Binder design against a putative Ilyobacter adenosyltransferase

The target was a putative ATP:cob(I)alamin adenosyltransferase from Ilyobacter.

Target sequence, possibly a single domain: MHCFPDICYKSKVCDLTDEIDILSSFAGQAFGQCEDKKIKEDLLKILNLTYKLMGNLRDNCDFLKEDKLILKEIKNRYDKKGEKIRKYIFILPQGDLLAGNLHICRSMSKKISRMFSKAKNEITFEAIEIEESINMLSDIFIIWFFV

Starting minibinder sequence: SNKYPYTVIINMSEIDPTAPPGYEVEITVYADSHKRLVDLLYDFIEKKKMSQDELLQFLKDNGIEIERVTILKQ

Structure prediction before any mutation:
């Protein structure tokens, strides 16, 4: 995904879509490394949604409720013990390459959430479904980091 | 059996009511998997407000090898 002339005047949105593109690349590596069939299927859904997200931001178009629902269903499918303990406990992202890539994806998702908030002045459409969807990504990746 | 090294950073002041404010420790352990270590830590956090010694003994009793404990903040 690249910046077109109209998007160049919205430099924060351009930076945001570039970062989402990088997240998509690391999620693609996680997909290639992952052997759990259910997680692989859900990673592919996330890859498709990040591609759609970049296009929607470029085209000034919100996500559908169905797009957000896909992420909500993914988030609710998995054990959340790791998410609950992270209030008090941090485990360094050691282990295998999949664990490392999932933690990269989590960290990038948090960065993307902050970048979205900073880019709101450049976003001329109501992007409520996009905002809520972006904010779920880090939750999903931290859940998977501990599965 | 293959065990993997993990570094766990714990805010003990939030878990142990007798710990000084801001007391934080780093433990280096060997566990079978992320999942196993997370499940044990979850059980400890959800069931008990316990001392650092009780946590370390709980982990040992459940097959976690403790290599090192380092105080990060006190």
């Amino acid at each position: 995904m690249h910046c077109f002339p109209d998007i160049c005047y919205k430099s924060k949105v351009c930076d945001l879509t570039d970062e989402i593109d990088i997240l998509s690349s690391f999620a693609g590596q996680a997909f290639g490394q992952c052997e759990d069939k259910k997680i692989k299927e859900d990673l592919l859904k996330i890859l498709n949604l990040t591609y759609k997200l970049m296009g929607n931001l470029r085209d000034n178009c919100d996500f559908l409720k169905e797009d957000k629902l896909i992420l909500k269903e993914i988030k609710n499918r998995y054990d959340k013990k790791g998410e609950k303990i992270r209030k008090y406990i941090f485990i360094l992202p050691q282990g295998d390459l999949l664990a490392g890539n999932l933690h990269i994806c989590r960290s990038m998702s948090k960065k993307i959430s902050r970048m979205f908030s900073k880019a709101k002045n450049e976003i001329t459409f109501e992007a409520i479904e996009i905002e809520e969807s972006i904010n779920m990504l880090s939750d999903i990746f931290i859940i998977w980091f501990f599965v | 059996s293959n065990k993997y090294p993990y570094t766990v950073i714990i805010n003990m002041s939030e878990i142990d009511p007798t710990a000084p404010p801001g007391y934080e420790v780093e433990i280096t352990v060997y566990a079978d998997s992320h999942k196993r270590l997370v499940d044990l830590l979850y059980d400890f956090i959800e069931k008990k407000k316990m001392s650092q010694d009780e946590l370390l003994q709980f982990l040992k009793d459940n097959g976690i090898e403790i290599e090192r404990v380092t105080i990060l903040k006190q």

All structures and binding effects described here came from computation, not experiment.

Relative to the starting binder, the swaps I10→V, I15→L and I45→L strengthened the predicted association. On the binder's first strand, V10 still lay against target I89, and in the following loop L15 still met target Y88. Position 45, on the first helix, kept target Y88 but exchanged I89 for K84 and I85. Leucine branches farther from the backbone than isoleucine and may have suited that surface better, though no swap could be credited alone. This variant became the working design.

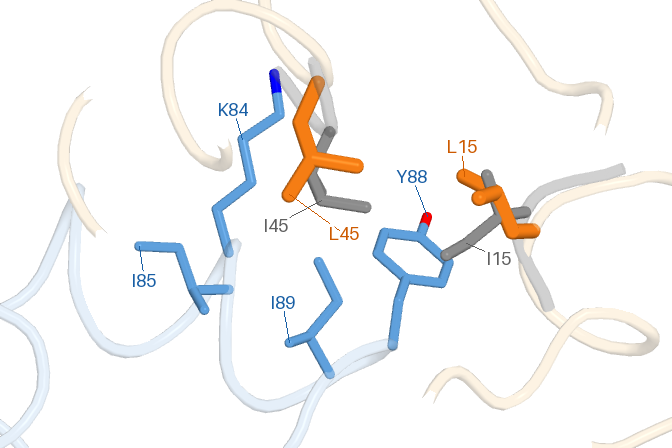
The I45→L and I15→L swaps near target K84, I85, Y88 and I89, with the earlier binder overlaid on the new pose, old side chains gray, new ones orange and target residues blue. In every panel, a dashed line is a polar contact in that particular model; a bond that most other predictions lack is treated as absent in the text.

E14→R, L41→G and E46→H left the modelled hold looser than in the working design. Binder R14 gained a hydrogen bond to the backbone of target K87. On the binder's helix, however, G41 only grazed the target where leucine had rested on I89 and I91, and H46 traded a salt bridge to target K84 for contact with Y88. The lost hydrophobic packing and charge pairing plausibly outweighed the gains.

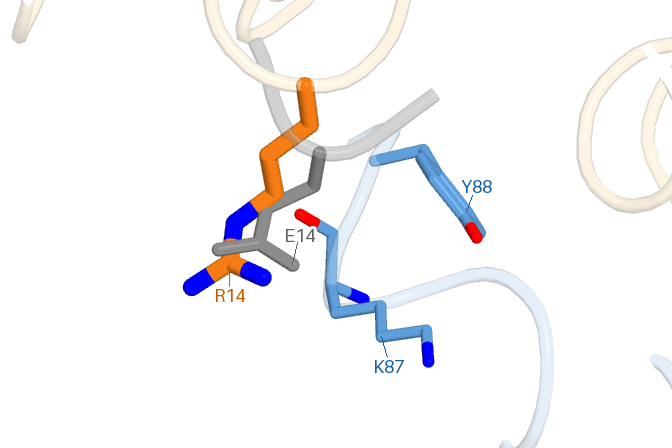
The E14→R swap beside target K87 and Y88.

When E14→A and L15→E were introduced, predicted binding loosened. Alanine still reached target Y88 from the binder's loop, but glutamate at position 15 found no lasting partner. A carboxylate was probably a poor substitute for leucine against an aromatic ring.

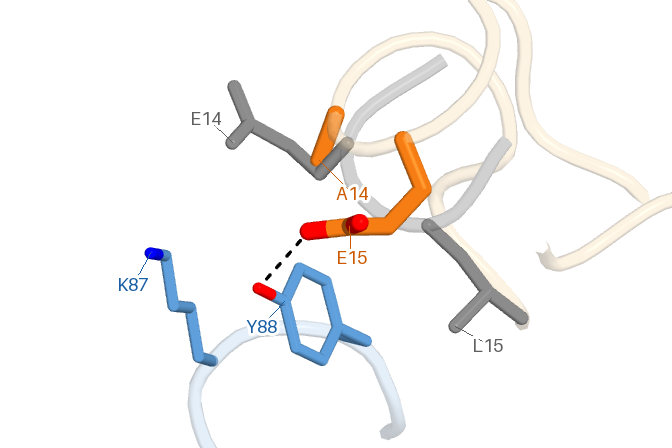
The E14→A and L15→E swaps beside target K87 and Y88.

The reading on V8→I with E14→K was a predicted gain in affinity. On the binder's strand, valine had only brushed target I89, F90 and I91, whereas isoleucine, one carbon larger, settled against I91. Binder K14 lay on target Y88 as glutamate had. Better filling beside target I91 was a possible cause, although binder H34 and L37 lost contact with that residue and the charge reversal could also have contributed. Both swaps entered the working design.

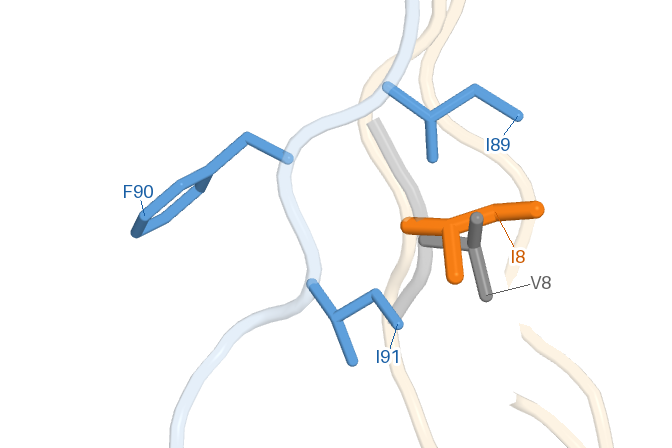
The V8→I swap with target I89, F90 and I91.

Compared with the updated working design, P5→K and V10→I greatly weakened the computed association. Both strand positions kept their partners: K5 made the backbone hydrogen bond to target Q94, and I10 rested on target I89. Elsewhere, binder I8 lost target I91 while binder Y4 gained target G95. These modest changes did not explain so large a loss.

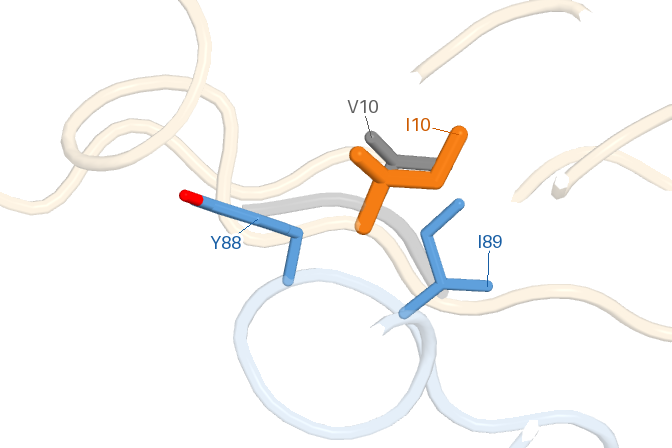
The V10→I swap near target Y88 and I89.

I9→V and L41→F left the binder's predicted grip looser. Binder V9 preserved the backbone hydrogen bond with target F90 but no longer packed against that residue. On the helix, F41 retained target I89 and lost I91. The result suggested that side-chain fit mattered even with the strands still paired, and that hydrophobic residues were not interchangeable here.

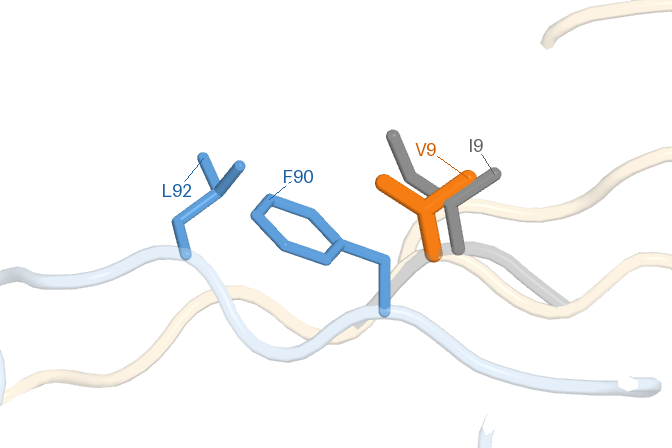
The I9→V swap near target F90 and L92.

Introducing L15→M and Y42→E gave looser binding in the model. Binder M15 stayed on target Y88. The helix residue Y42 had spanned target K81, K84 and I85, while glutamate kept only K81, forming a salt bridge there but also approaching the negatively charged target D79. Lysines offer long hydrocarbon stems as well as charges, and a broad ring may have used that surface better.

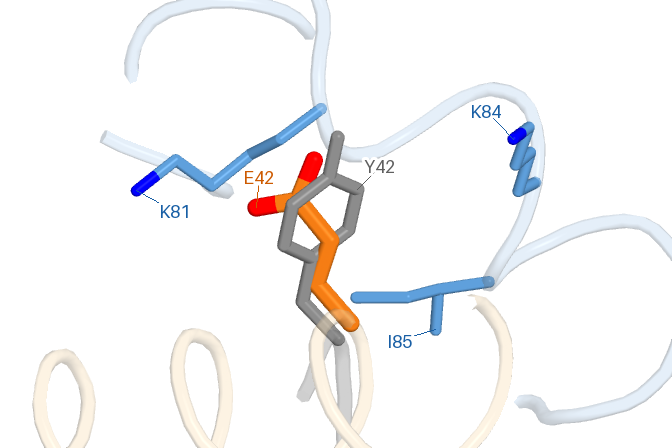
The Y42→E swap with target K81, K84 and I85.

For T7→H with L45→Q, the prediction was a large loss of affinity. Binder H7 kept its backbone hydrogen bonds to target L92 and Q94 but lacked threonine's side-chain bond to Q94. Binder Q45 bonded to the target backbone at K81 and I85, yet gave up leucine's packing against K84 and Y88. Binder L15 also lost Y88. A polar amide may have disturbed this hydrophobic cluster, though its effect could not be separated from that of the histidine.

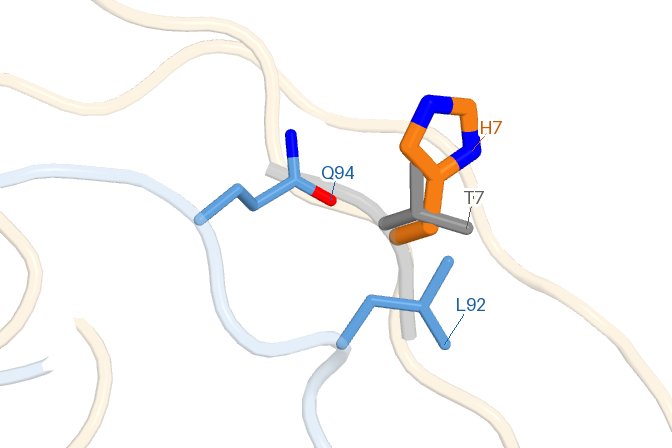
The T7→H swap beside target L92 and Q94.

Relative to the working design, K14→V and Y42→Q weakened the predicted association. Valine maintained the loop's contact with target Y88. Glutamine touched target I85 and bonded to the backbone of F146, but no longer covered K81 and K84, and the salt bridge from binder D39 to target K81 disappeared. Again, a new polar contact seemed insufficient to replace the tyrosine.

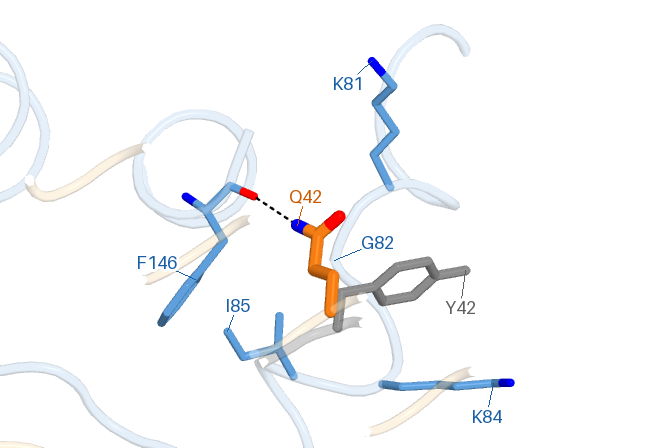
The Y42→Q swap among target K81, G82, K84, I85 and F146.

I8→V, L45→G and E46→M left the computed hold far looser. Binder V8 scarcely reached the target strand, G45 kept only a glancing contact with target Y88, and M46 lost the salt bridge to target K84 without finding another stable partner. Each swap removed an interaction, and glycine may also have made the helix less stable.

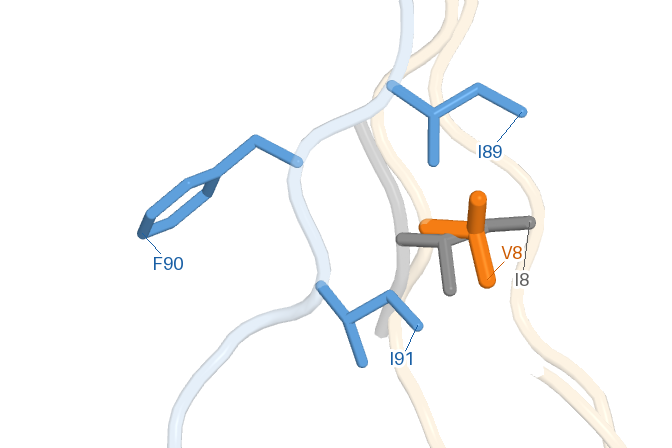
The I8→V swap with target I89, F90 and I91.

With H34→Y, V38→D and L41→F in the binder's first helix, predicted binding loosened. Y34 gave up target A99 for I91 and F146, and its hydrogen bond moved from the backbone of target F145 to that of I91. Binder D38 formed a salt bridge with target R86, while F41 again lacked leucine's contact with target I91. Placing aspartate against the nonpolar target I85 and F146 may have been costly, as may the loss of packing between binder I9 and target F90.

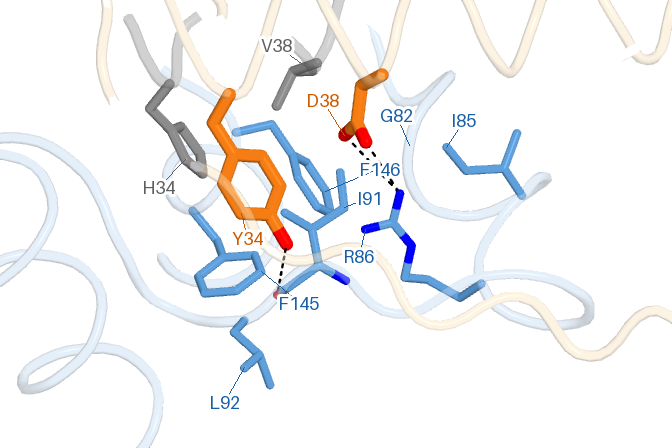
The H34→Y and V38→D swaps among target I85, R86, I91, F145 and F146.

The computed verdict on T7→S, K35→W and L45→D was a steep fall in affinity. Serine preserved threonine's contacts with target L92 and Q94. On the helix, tryptophan removed a positive charge near target K81 and reached target I39, L102 and W144. Binder D45, however, had no persistent contact, and the whole binder shifted. Losing leucine from the target's K84, I85 and Y88 patch was a likely contributor, consistent with the glutamine and glycine variants.

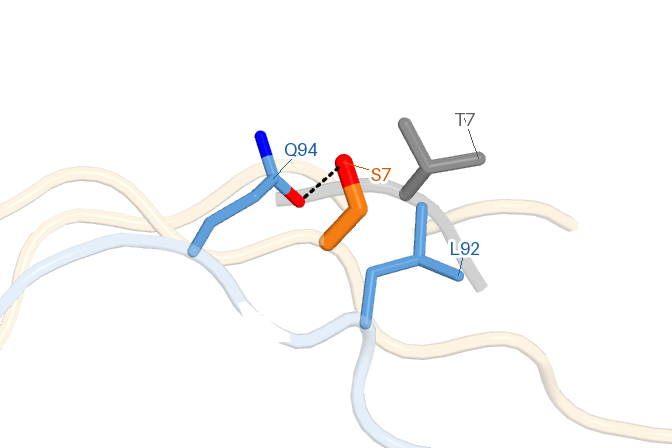
The T7→S swap beside target L92 and Q94.

Against the working design, K14→V and L15→Y sharply weakened the modelled association. Both loop residues still lay against target Y88, and nothing was gained or lost elsewhere, so the contacts offered no explanation. The earlier variant containing V14 had suffered less, which cast suspicion on the bulky tyrosine without isolating it.

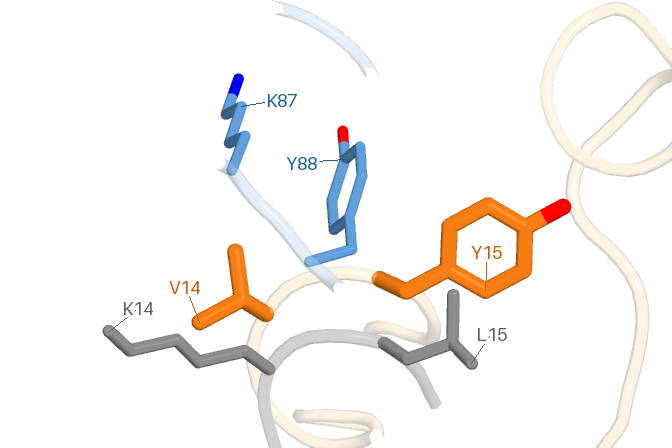
The K14→V and L15→Y swaps near target K87 and Y88.

Y6→F, I8→V and V10→I, all on the binder's first strand, left the predicted hold looser. Without its hydroxyl, position 6 kept target Q94 but lost G95. Binder V8 did reach target I91 this time, and I10 remained on I89. The contacts gave little explanation, although the result agreed with earlier losses in variants that restored V8 or I10.

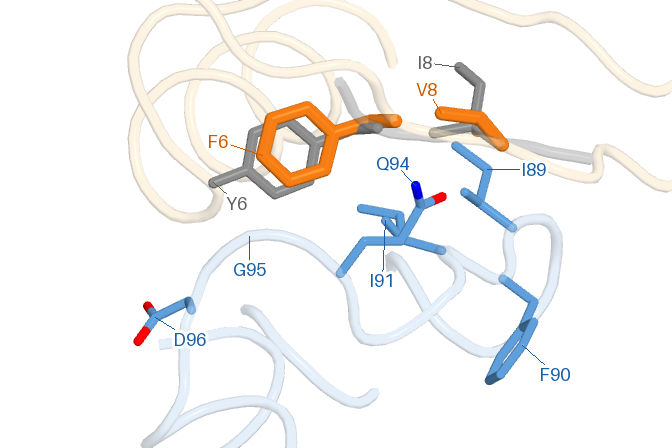
The I8→V and Y6→F swaps with target I89, F90, I91, Q94, G95 and D96.

Introducing H34→M, L41→W and Y42→L produced much looser computed binding. Along the binder's helix, M34 gained target I91 and F146 but lost A99 and the hydrogen bond to the F145 backbone. W41 spread over target I85, Y88 and I89 and bonded to the K84 backbone, leaving I91, while L42 lost target I85. Binder P5 and I9 also lost interactions with the target, so the large indole may have disturbed the seating of the strand.

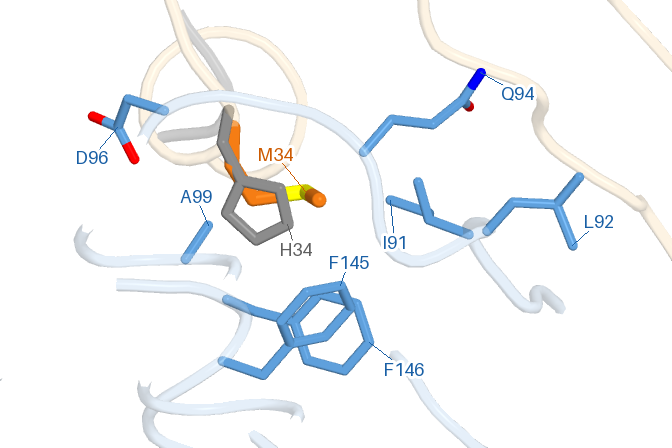
The H34→M swap among target I91, A99, F145 and F146.

For A31→T with L55→F, the reading was a predicted loss of affinity. Position 31, on the binder's second strand, had no consistent contact before or after. On the second helix, F55 just grazed target I89, where leucine had made no lasting contact. The interface did not account for the loss, which might have arisen within the binder's own fold.

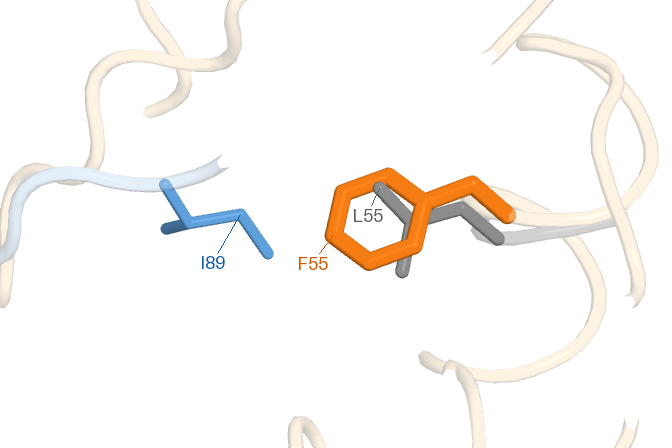
The L55→F swap near target I89.

The best design overall carried V8→I, I10→V, E14→K, I15→L and I45→L. It was predicted to bind far better than the starting binder, and its interface was modelled with confidence.

Final sequence: SNKYPYTIIVNMSKLDPTAPPGYEVEITVYADSHKRLVDLLYDFLEKKKMSQDELLQFLKDNGIEIERVTILKQ

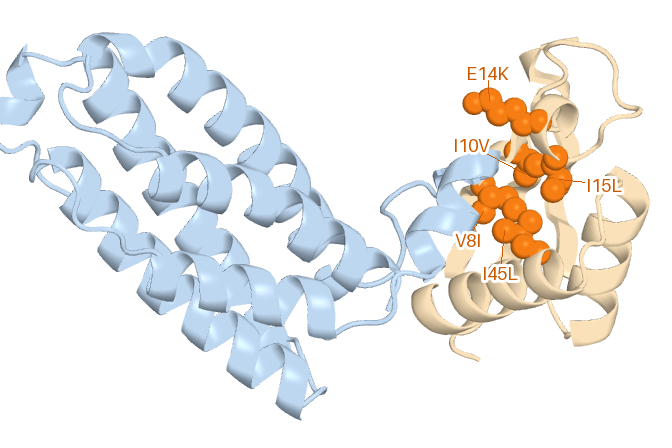
The final complex, with the target pale blue, the binder pale orange and the side chains that differ from the start as orange spheres.

Because swaps always came in groups, preferences at single positions remained inferences. The predictions favored a binder strand paired with the target's backbone, with T7, I9 and N11 bonded to target L92, F90 and Y88, respectively. Along it they favored closely sized aliphatic side chains: I8 on target I91, I9 on F90 and V10 on I89. Binder Y6 covered target Q94 and G95, and the hydroxyl of T7 bonded to Q94. In the loop, K14 and L15 made the preferred pair against target Y88.

On the binder's helix, the predictions favored leucine at position 45 against target K84, I85 and Y88, leucine at 41 against I89 and I91, and tyrosine at 42 across K81, K84 and I85. Binder H34 and V38 met target F145 and F146, while the acidic D39 and E46 paired with target K81 and K84. The clearest thing to avoid was a polar residue or glycine at position 45. The predictions also went against glycine or aromatic bulk at 41, loss of the ring at 42, and glutamate, methionine or tyrosine at 15. Added hydrogen bonds and salt bridges did not rescue variants that gave up well-fitted hydrophobic packing.